# Nanobody Swaps Against Thioredoxin: K54R to K54E

The target is thioredoxin from *Companilactobacillus*.

Target sequence: MMNVLKNLTTENFSQKNETGINLLSFSKDWCAQCYTQQPILEQAAEKYRERIHFYQINADDNVDLIKKYNVLSAPSLVVEKDGRAVYDVAGFLDQEQLESIIAYYL

Starting nanobody, numbered straight along the chain: QVQLVESGGGLVQAGGSLRLSCAASGRTDSIDAMGWFRQAPGKEREFVAAIYWKVGLTYYADSVKGRFTISRDNAKNTVYLQMNSLKPEDTAVYYCAARERKSSDVLDESGYDYWGQGTQVTVSS

The predicted pose of the binder on its target:
Amino acid sequence: MMNVLKNLTTENFSQKNETGINLLSFSKDWCAQCYTQQPILEQAAEKYRERIHFYQINADDNVDLIKKYNVLSAPSLVVEKDGRAVYDVAGFLDQEQLESIIAYYL
Amino acid sequence: QVQLVESGGGLVQAGGSLRLSCAASGRTDSIDAMGWFRQAPGKEREFVAAIYWKVGLTYYADSVKGRFTISRDNAKNTVYLQMNSLKPEDTAVYYCAARERKSSDVLDESGYDYWGQGTQVTVSS
């Protein structure tokens, strides 16, 4: 399965999409819930790849982005609309929960 | 500037049901989630359930999944906890809590800014 989530880092942040809907997924190393979260995110990224840009951020490696988005724990999700954060949620999201967030913002 | 008032607690036999209510008043427009926590005698307070106000996501402690349902009534600024199939282990003081927008896990009680005084739920065998 191809990885449809784009890695976002402090170094490439300026290349982030700035129009429409982005989903930014924050994870960290040695995070059991992050491992369980990954296939759910990948499924959604494949389903919505024509409408939503999916990014993944390693919180251990990108402290500036953690501060920018005020992310306190992993896993976390931030929804952006036209480059501005409009929603965030901390903790594991099952498939139905993730779909509910997507449906709300599309 | 937010006040929370719980109601609906009481004594019920095992297998029974209760519905708790939590009415919020004051400056409620900054609240992004409300939840229920409980504390049994001699134990630490624990998460029970929470609901996000905007999207309506719900979360439950494993011990109550399938038995408890959290819901909201936006017109009344009220959240409800429907508790079915009650067990003696559910006996506790139940606290309503509300939080302003944060990045922390909604299960984390330290992220909640406002707390009610609690309502006793006692489940007899």

Everything said here about structure or binding comes from computed models and their scores, not from laboratory measurements.

## Round 1: K54R

The first swap was K54R, in the nanobody's CDR2 loop. The complex between thioredoxin and the K54R variant was predicted to bind less tightly than the starting design. In the starting model, the binder's K54 lay against the target's Y104 and hydrogen-bonded to the target's Y105, both at the end of a helix. For R54 the model gave no placement worth trusting, so there were no new contacts to compare. Both side chains are positively charged, so charge alone doesn't account for the drop; arginine's bulkier head group may be harder to fit here. The starting design remained the best so far.

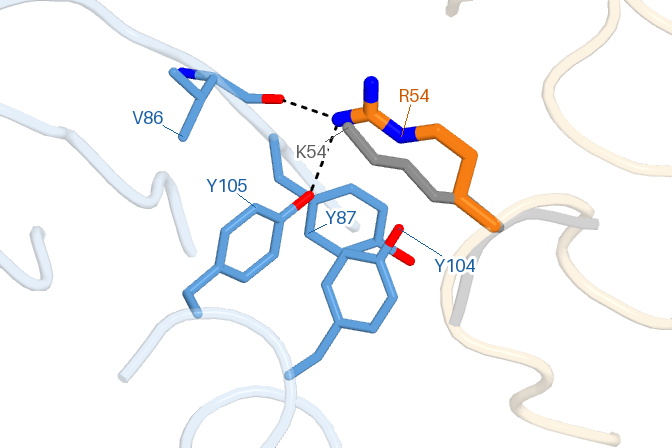
K54R in close-up, with the old side chain in gray, the new one in orange and target residues V86, Y87, Y104 and Y105 in blue. Only one of the repeated predictions is pictured each time, with dashes for its possible hydrogen bonds; the text counts only contacts that most of the models share.

## Round 2: Y59N

Next came Y59N, also in CDR2. What Y59N does to binding, by prediction, is weaken it. The binder's Y59 had used its side chain to hydrogen-bond to the backbone of the target's F92, while its ring rested on the target's Q97. N59 could not be placed reliably. Asparagine is polar but much smaller and has no ring, so a loss of contact surface is a reasonable guess. The starting design carried on.

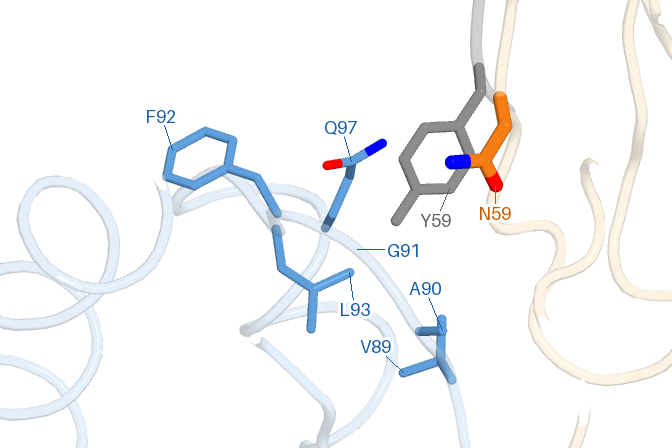
Y59N in close-up, with target residues V89, A90, G91, F92, L93 and Q97.

## Round 3: V55G and V106L

This round paired V55G in CDR2 with V106L in CDR3. Swap in both and the binder was expected to end up weaker. The binder's V55 had sat among four target residues, Y87, S100, I101 and Y104, while its V106 only grazed the target's A90. Neither replacement had a dependable position in the model. Glycine has no side chain, so V55G would give up the greasy surface valine offered, which may explain the result. Still, the two swaps were made together, and the loss can't be pinned on either. The starting design stayed in front.

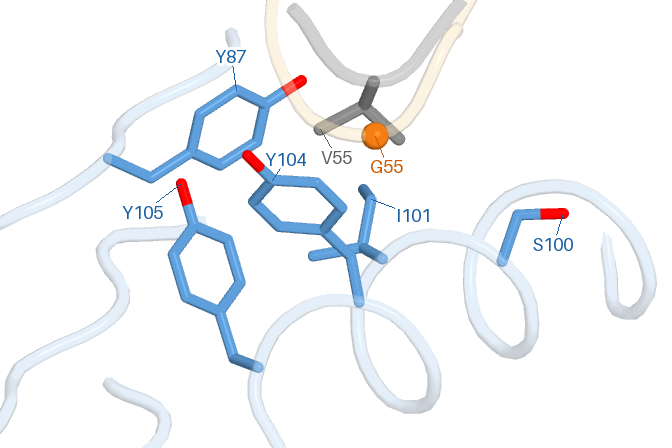
V55G in close-up, with target residues Y87, S100, I101, Y104 and Y105.

## Round 4: Y52F

Y52F removed a single hydroxyl group from a CDR2 tyrosine. Flag on Y52F: possible affinity loss, according to the prediction. The binder's Y52 had rested on the target's V89, in a strand. F52 keeps the ring, yet its pose was too uncertain to read. Since the hydroxyl is the only thing that changed, some polarity at this position may be useful. The starting design was kept.

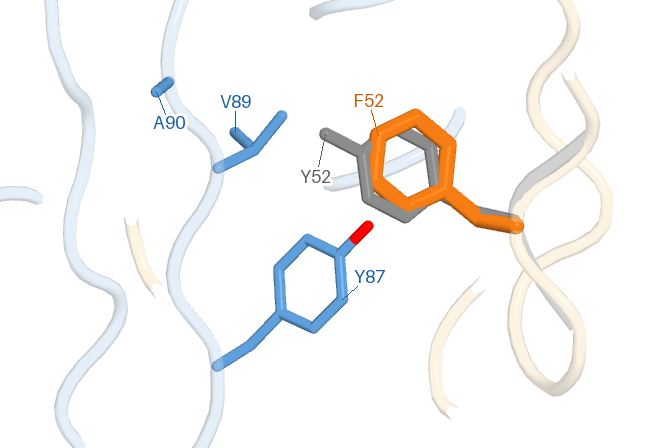
Y52F in close-up, laid onto the earlier design's pose, with target residues Y87, V89 and A90.

## Round 5: Y52W

Y52W tried a larger aromatic at the same position. The complex between thioredoxin and the Y52W variant was modelled as binding less tightly than the starting design. The contact at stake was again the one between the binder's Y52 and the target's V89, and again the new side chain had no clear placement. More aromatic surface evidently did not help in the prediction, perhaps because tryptophan is too bulky for the spot. The starting design was still the best so far.

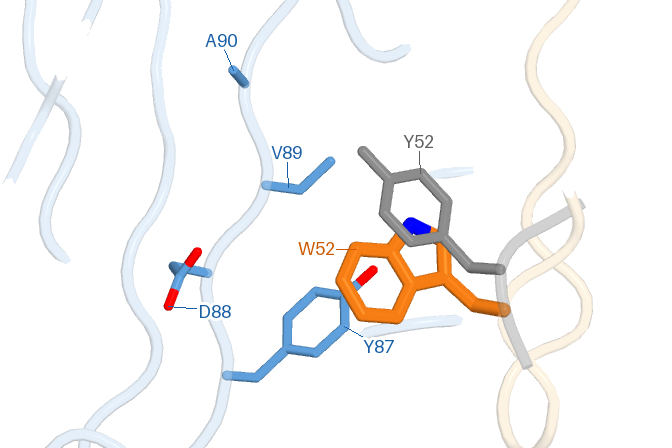
Y52W in close-up, with target residues Y87, D88, V89 and A90.

## Round 6: Y52E

Y52E replaced the same tyrosine with a shorter, negatively charged side chain. What Y52E does to binding is strengthen it, and by a large margin in the prediction. The binder's E52 left the target's V89 and turned to the neighboring Y87, both packing against it and hydrogen-bonding to it. The gain had a price elsewhere: the binder's K54 lost its hydrogen bond to the target's Y105, Y59 lost the one to the backbone of F92, and S103 no longer touched V71. A polar partner for the target's tyrosine is a plausible reason for the improvement, though one new hydrogen bond set against those losses doesn't fully explain its size. Y52E was carried forward as the new best design.

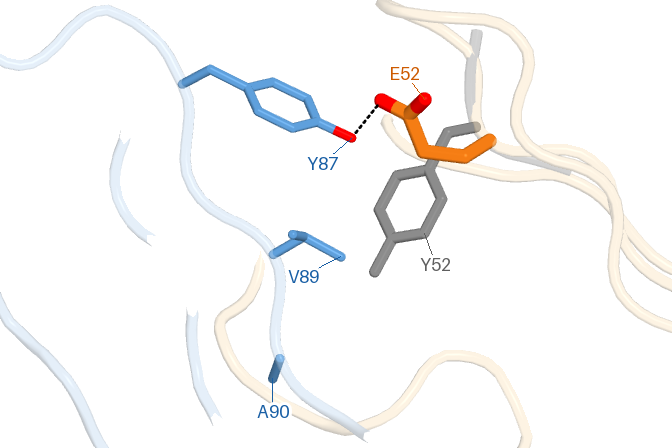
Y52E in close-up, with target residues Y87, V89 and A90.

## Round 7: K54L and L57Y

Two CDR2 swaps were made together on the Y52E design: K54L and L57Y. Swap in the pair and the binder was predicted to be much weaker. By this point the binder's K54 was packing on the target's Y87, and its L57 on the target's Q97 and I101. Neither new residue settled into a believable pose. K54L discards a positive charge and L57Y puts a bulky ring where a compact greasy side chain had been; either could be to blame, and this round can't separate them. The Y52E design stayed the best so far.

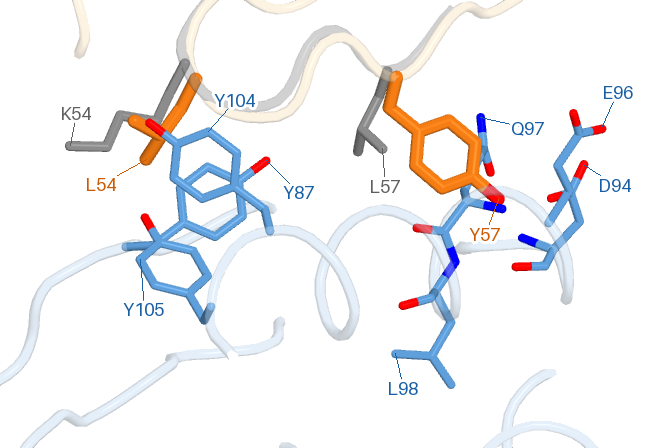
L57Y and K54L in close-up, laid onto the earlier design's pose, with target residues Y87, D94, E96, Q97, L98, Y104 and Y105.

## Round 8: D105E

D105E moved to CDR3 and lengthened an acidic side chain while keeping its charge. Flag on D105E: possible affinity gain, a plain one in the prediction. The binder's D105 had made only marginal contact with the target's A90 and G91. E105 packed against both. The extra length probably lets the side chain cover more of this small, flat pair of residues. D105E joined Y52E in the best design so far.

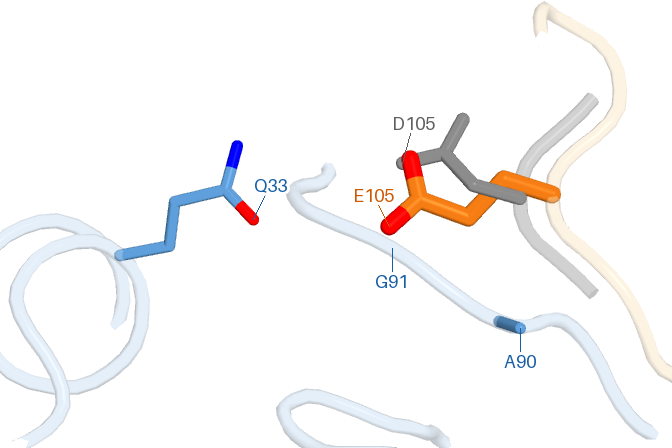
D105E in close-up, with target residues Q33, A90 and G91.

## Round 9: L57F and S104G

L57F in CDR2 was combined with S104G in CDR3. The complex between thioredoxin and this double variant was predicted to bind far less tightly than the best design so far. Locally, F57 looked like an improvement: it kept the contacts with the target's Q97 and I101 and added L93. G104 touched the target's A90 as lightly as S104 had. Yet the binder's E105 lost its packing on both A90 and G91, undoing the contacts gained in the previous round. That may be part of the cause, but which swap brought it about is unknown. The best design was unchanged.

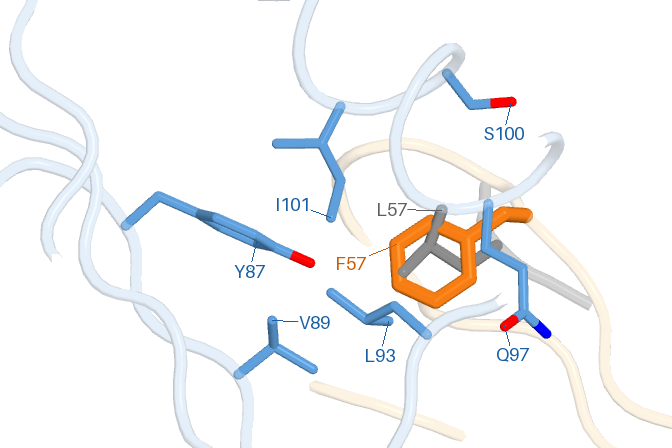
L57F in close-up, with target residues Y87, V89, L93, Q97, S100 and I101.

## Round 10: T58V

T58V exchanged a CDR2 hydroxyl for a methyl group. What T58V does to binding is, by prediction, leave it about as it was. The binder's T58 met the target's Q97 through a hydrogen bond from its own backbone, and V58 kept that bond. Because the side chain isn't making this contact, it makes sense that changing it mattered little. With no clear gain, T58 was retained.

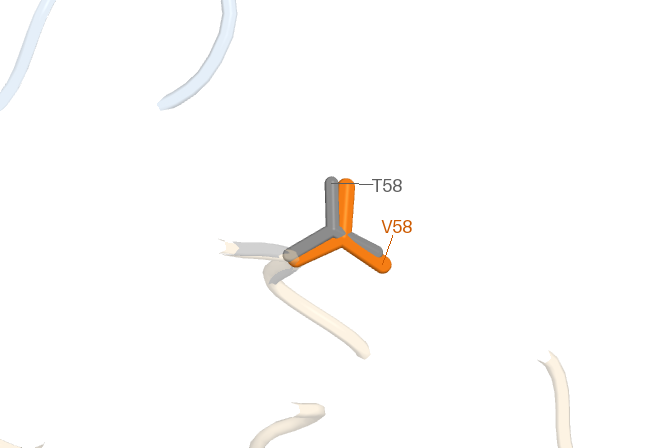
T58V in close-up, with no target residue near enough to be drawn.

## Round 11: Y59N

Y59N came up again, now on the design carrying Y52E and D105E. Swap it in and the binder was expected to end up much weaker. Y59 was by now only lightly touching the target's V89, L93 and Q97. N59 formed a hydrogen bond to Q97, and the binder's K54 picked up one to the backbone of V86. Against that, the binder's V55 lost its contact with S100 and S103 its contact with L72. Asparagine's small polar side chain seems a poor stand-in for a ring, even with the added hydrogen bonds. Y59 stayed.

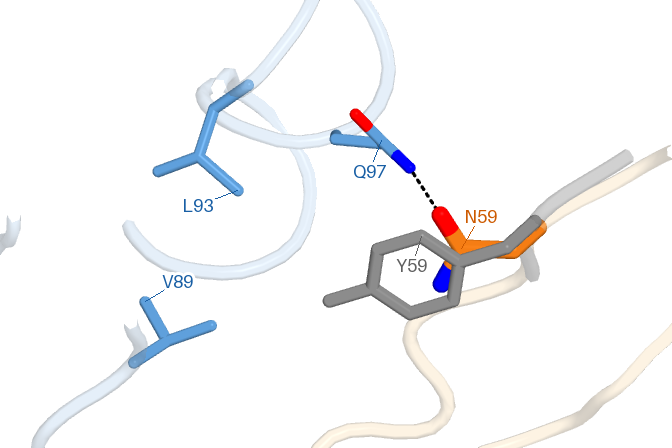
Y59N in close-up, with target residues V89, L93 and Q97.

## Round 12: E105L

E105L tested a greasy, uncharged side chain at the CDR3 position. Flag on E105L: possible affinity loss, as predicted. L105 still packed on the target's A90 but gave up G91. The binder's K102 gained a hydrogen bond to the backbone of D88, while V55 again lost S100 and S103 again lost L72. Leucine lacks glutamate's charge and polarity, which may matter here beyond simple packing. E105 was kept.

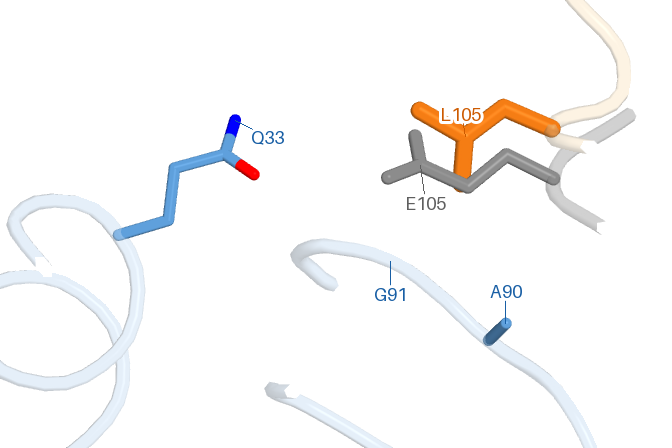
E105L in close-up, with target residues Q33, A90 and G91.

## Round 13: K54R and Y59V

K54R returned, this time alongside Y59V. The complex between thioredoxin and the double variant was modelled as binding far less tightly than the best design so far. The binder's K54 had been packing on the target's Y87 and Y104, and Y59 had its light contacts with V89, L93 and Q97. Neither R54 nor V59 had a pose firm enough to interpret. Valine takes away the aromatic ring, a likely handicap, but the blame can't be divided between the two. The best design stood.

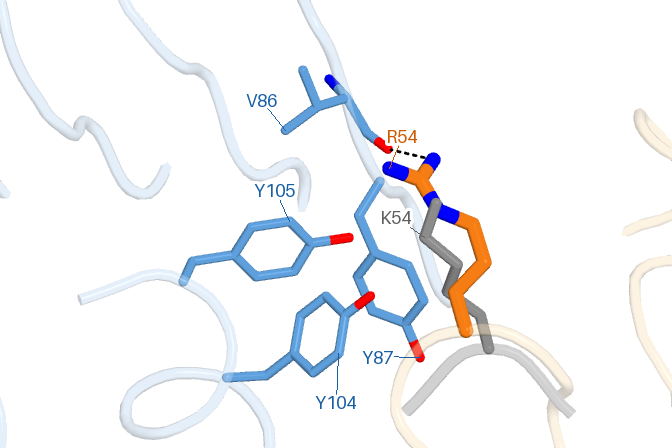
K54R in close-up, with target residues V86, Y87, Y104 and Y105.

## Round 14: T58S and Y59F

T58S and Y59F were introduced together in CDR2. What the pair does to binding, in the prediction, is strengthen it, by a plain margin. S58 kept the backbone hydrogen bond to the target's Q97. F59 packed properly on the target's L93 and Q97, where Y59 had only brushed past. A ring without the hydroxyl may suit the greasy L93 better, though this round alone doesn't show which swap helped. Both joined the best design so far.

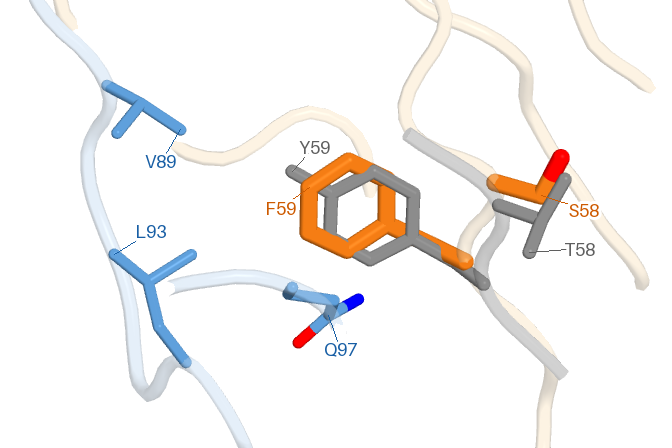
Y59F and T58S in close-up, with target residues V89, L93 and Q97.

## Round 15: L57W

L57W placed the largest aromatic at CDR2 position 57, on its own. Swap in L57W and the binder was predicted to end up much weaker. L57 had packed on the target's Q97 and I101; W57 had no position the model could support. The likeliest reason is size, with tryptophan needing more room than leucine. L57 remained.

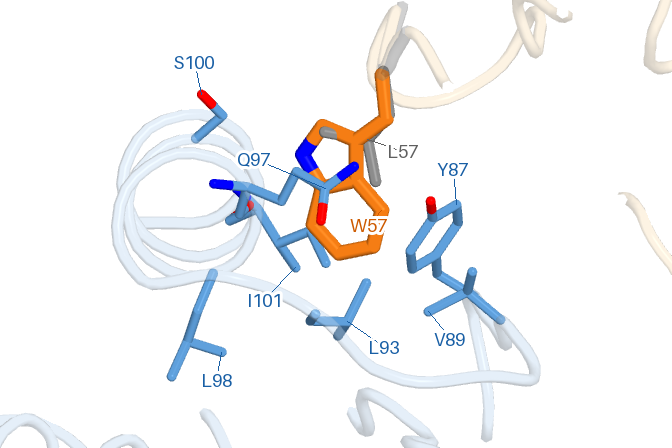
L57W in close-up, laid onto the earlier design's pose, with target residues Y87, V89, L93, Q97, L98, S100 and I101.

## Round 16: F59Y

F59Y put the tyrosine back while leaving S58 in place, so it tested position 59 alone. Flag on F59Y: possible affinity loss, by prediction. Y59 held on to the target's Q97 but lost L93, and the binder's S103 lost its hydrogen bond to N70. The added hydroxyl probably sits less comfortably beside greasy L93. This also suggests that Y59F contributed to the earlier gain, at least with S58 present. F59 was kept.

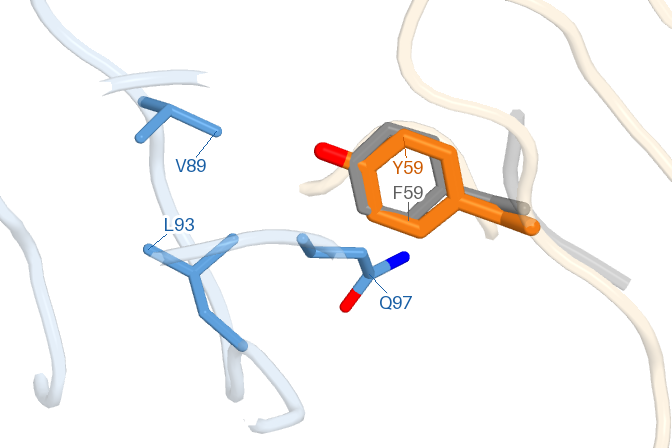
F59Y in close-up, with target residues V89, L93 and Q97.

## Round 17: K54E

K54E reversed the charge at CDR2 position 54. The complex between thioredoxin and the K54E variant was predicted to bind far less tightly than the best design so far. On local contacts alone, that is surprising: E54 still packed on the target's Y87 and Y104 and gained hydrogen bonds to Y104 and Y105. F59 and S104 picked up contacts too. But the binder's E52 lost its hydrogen bond to Y87, and S103 lost both N70 and L72. Two acidic side chains meeting the same tyrosine, E52 and E54, may repel each other. K54 stayed.

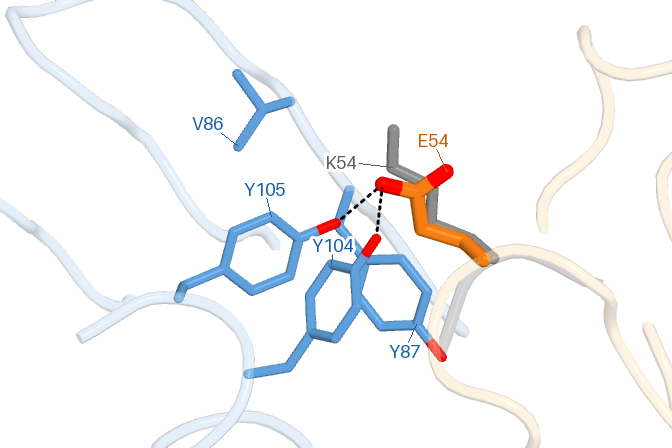
K54E in close-up, with target residues V86, Y87, Y104 and Y105.

## The best design

The overall best design carries Y52E, T58S, Y59F and D105E, and is predicted to bind far better than the starting nanobody.

Final sequence: QVQLVESGGGLVQAGGSLRLSCAASGRTDSIDAMGWFRQAPGKEREFVAAIEWKVGLSFYADSVKGRFTISRDNAKNTVYLQMNSLKPEDTAVYYCAARERKSSEVLDESGYDYWGQGTQVTVSS

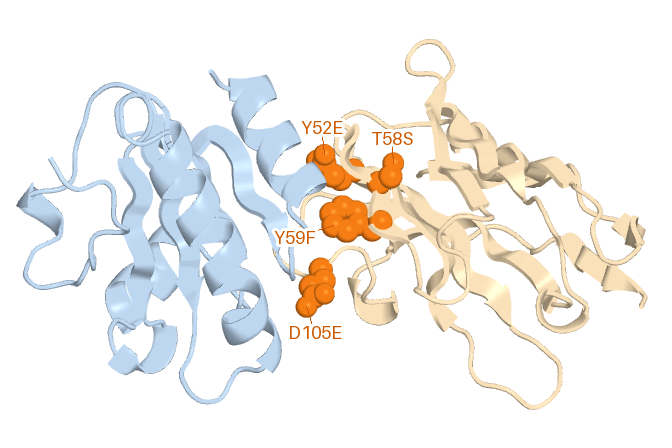
The whole final complex, with thioredoxin in pale blue, the nanobody in pale orange and the side chains that differ from the start as orange spheres.

## What this target wants from a binder

The predictions favor a CDR2 loop that spans the target's strand around Y87 and its helix from Q97 to Y104, with CDR3 covering the neighboring loops.

At position 52, they favor acidic glutamate, which can hydrogen-bond to the target's Y87; phenylalanine and tryptophan both fell short of the original tyrosine. At 54, they favor lysine. Arginine and glutamate each did worse alone, and leucine did worse in a pair, so neither positive charge nor local contacts are enough by themselves.

Position 55 appears to want a small greasy side chain such as valine, set among Y87, S100, I101 and Y104, but the only evidence against glycine comes from a double swap. At 57, compact leucine suits Q97 and I101. Tryptophan is best avoided, and phenylalanine and tyrosine look doubtful, though each was tried only with a partner.

Position 58 works through its backbone, so its side chain seems forgiving: valine matched threonine, and serine was never tested alone. At 59, the predictions favor phenylalanine against L93 and Q97. Tyrosine was weaker, asparagine weaker still, and valine was tried only in a losing pair.

In CDR3, glutamate at 105 beat both shorter aspartate and uncharged leucine beside A90 and G91. S103, which touches N70 and L72, was never changed, but several weaker variants lost one or both of those contacts. A swap that looks good locally is therefore worth checking against the rest of the interface.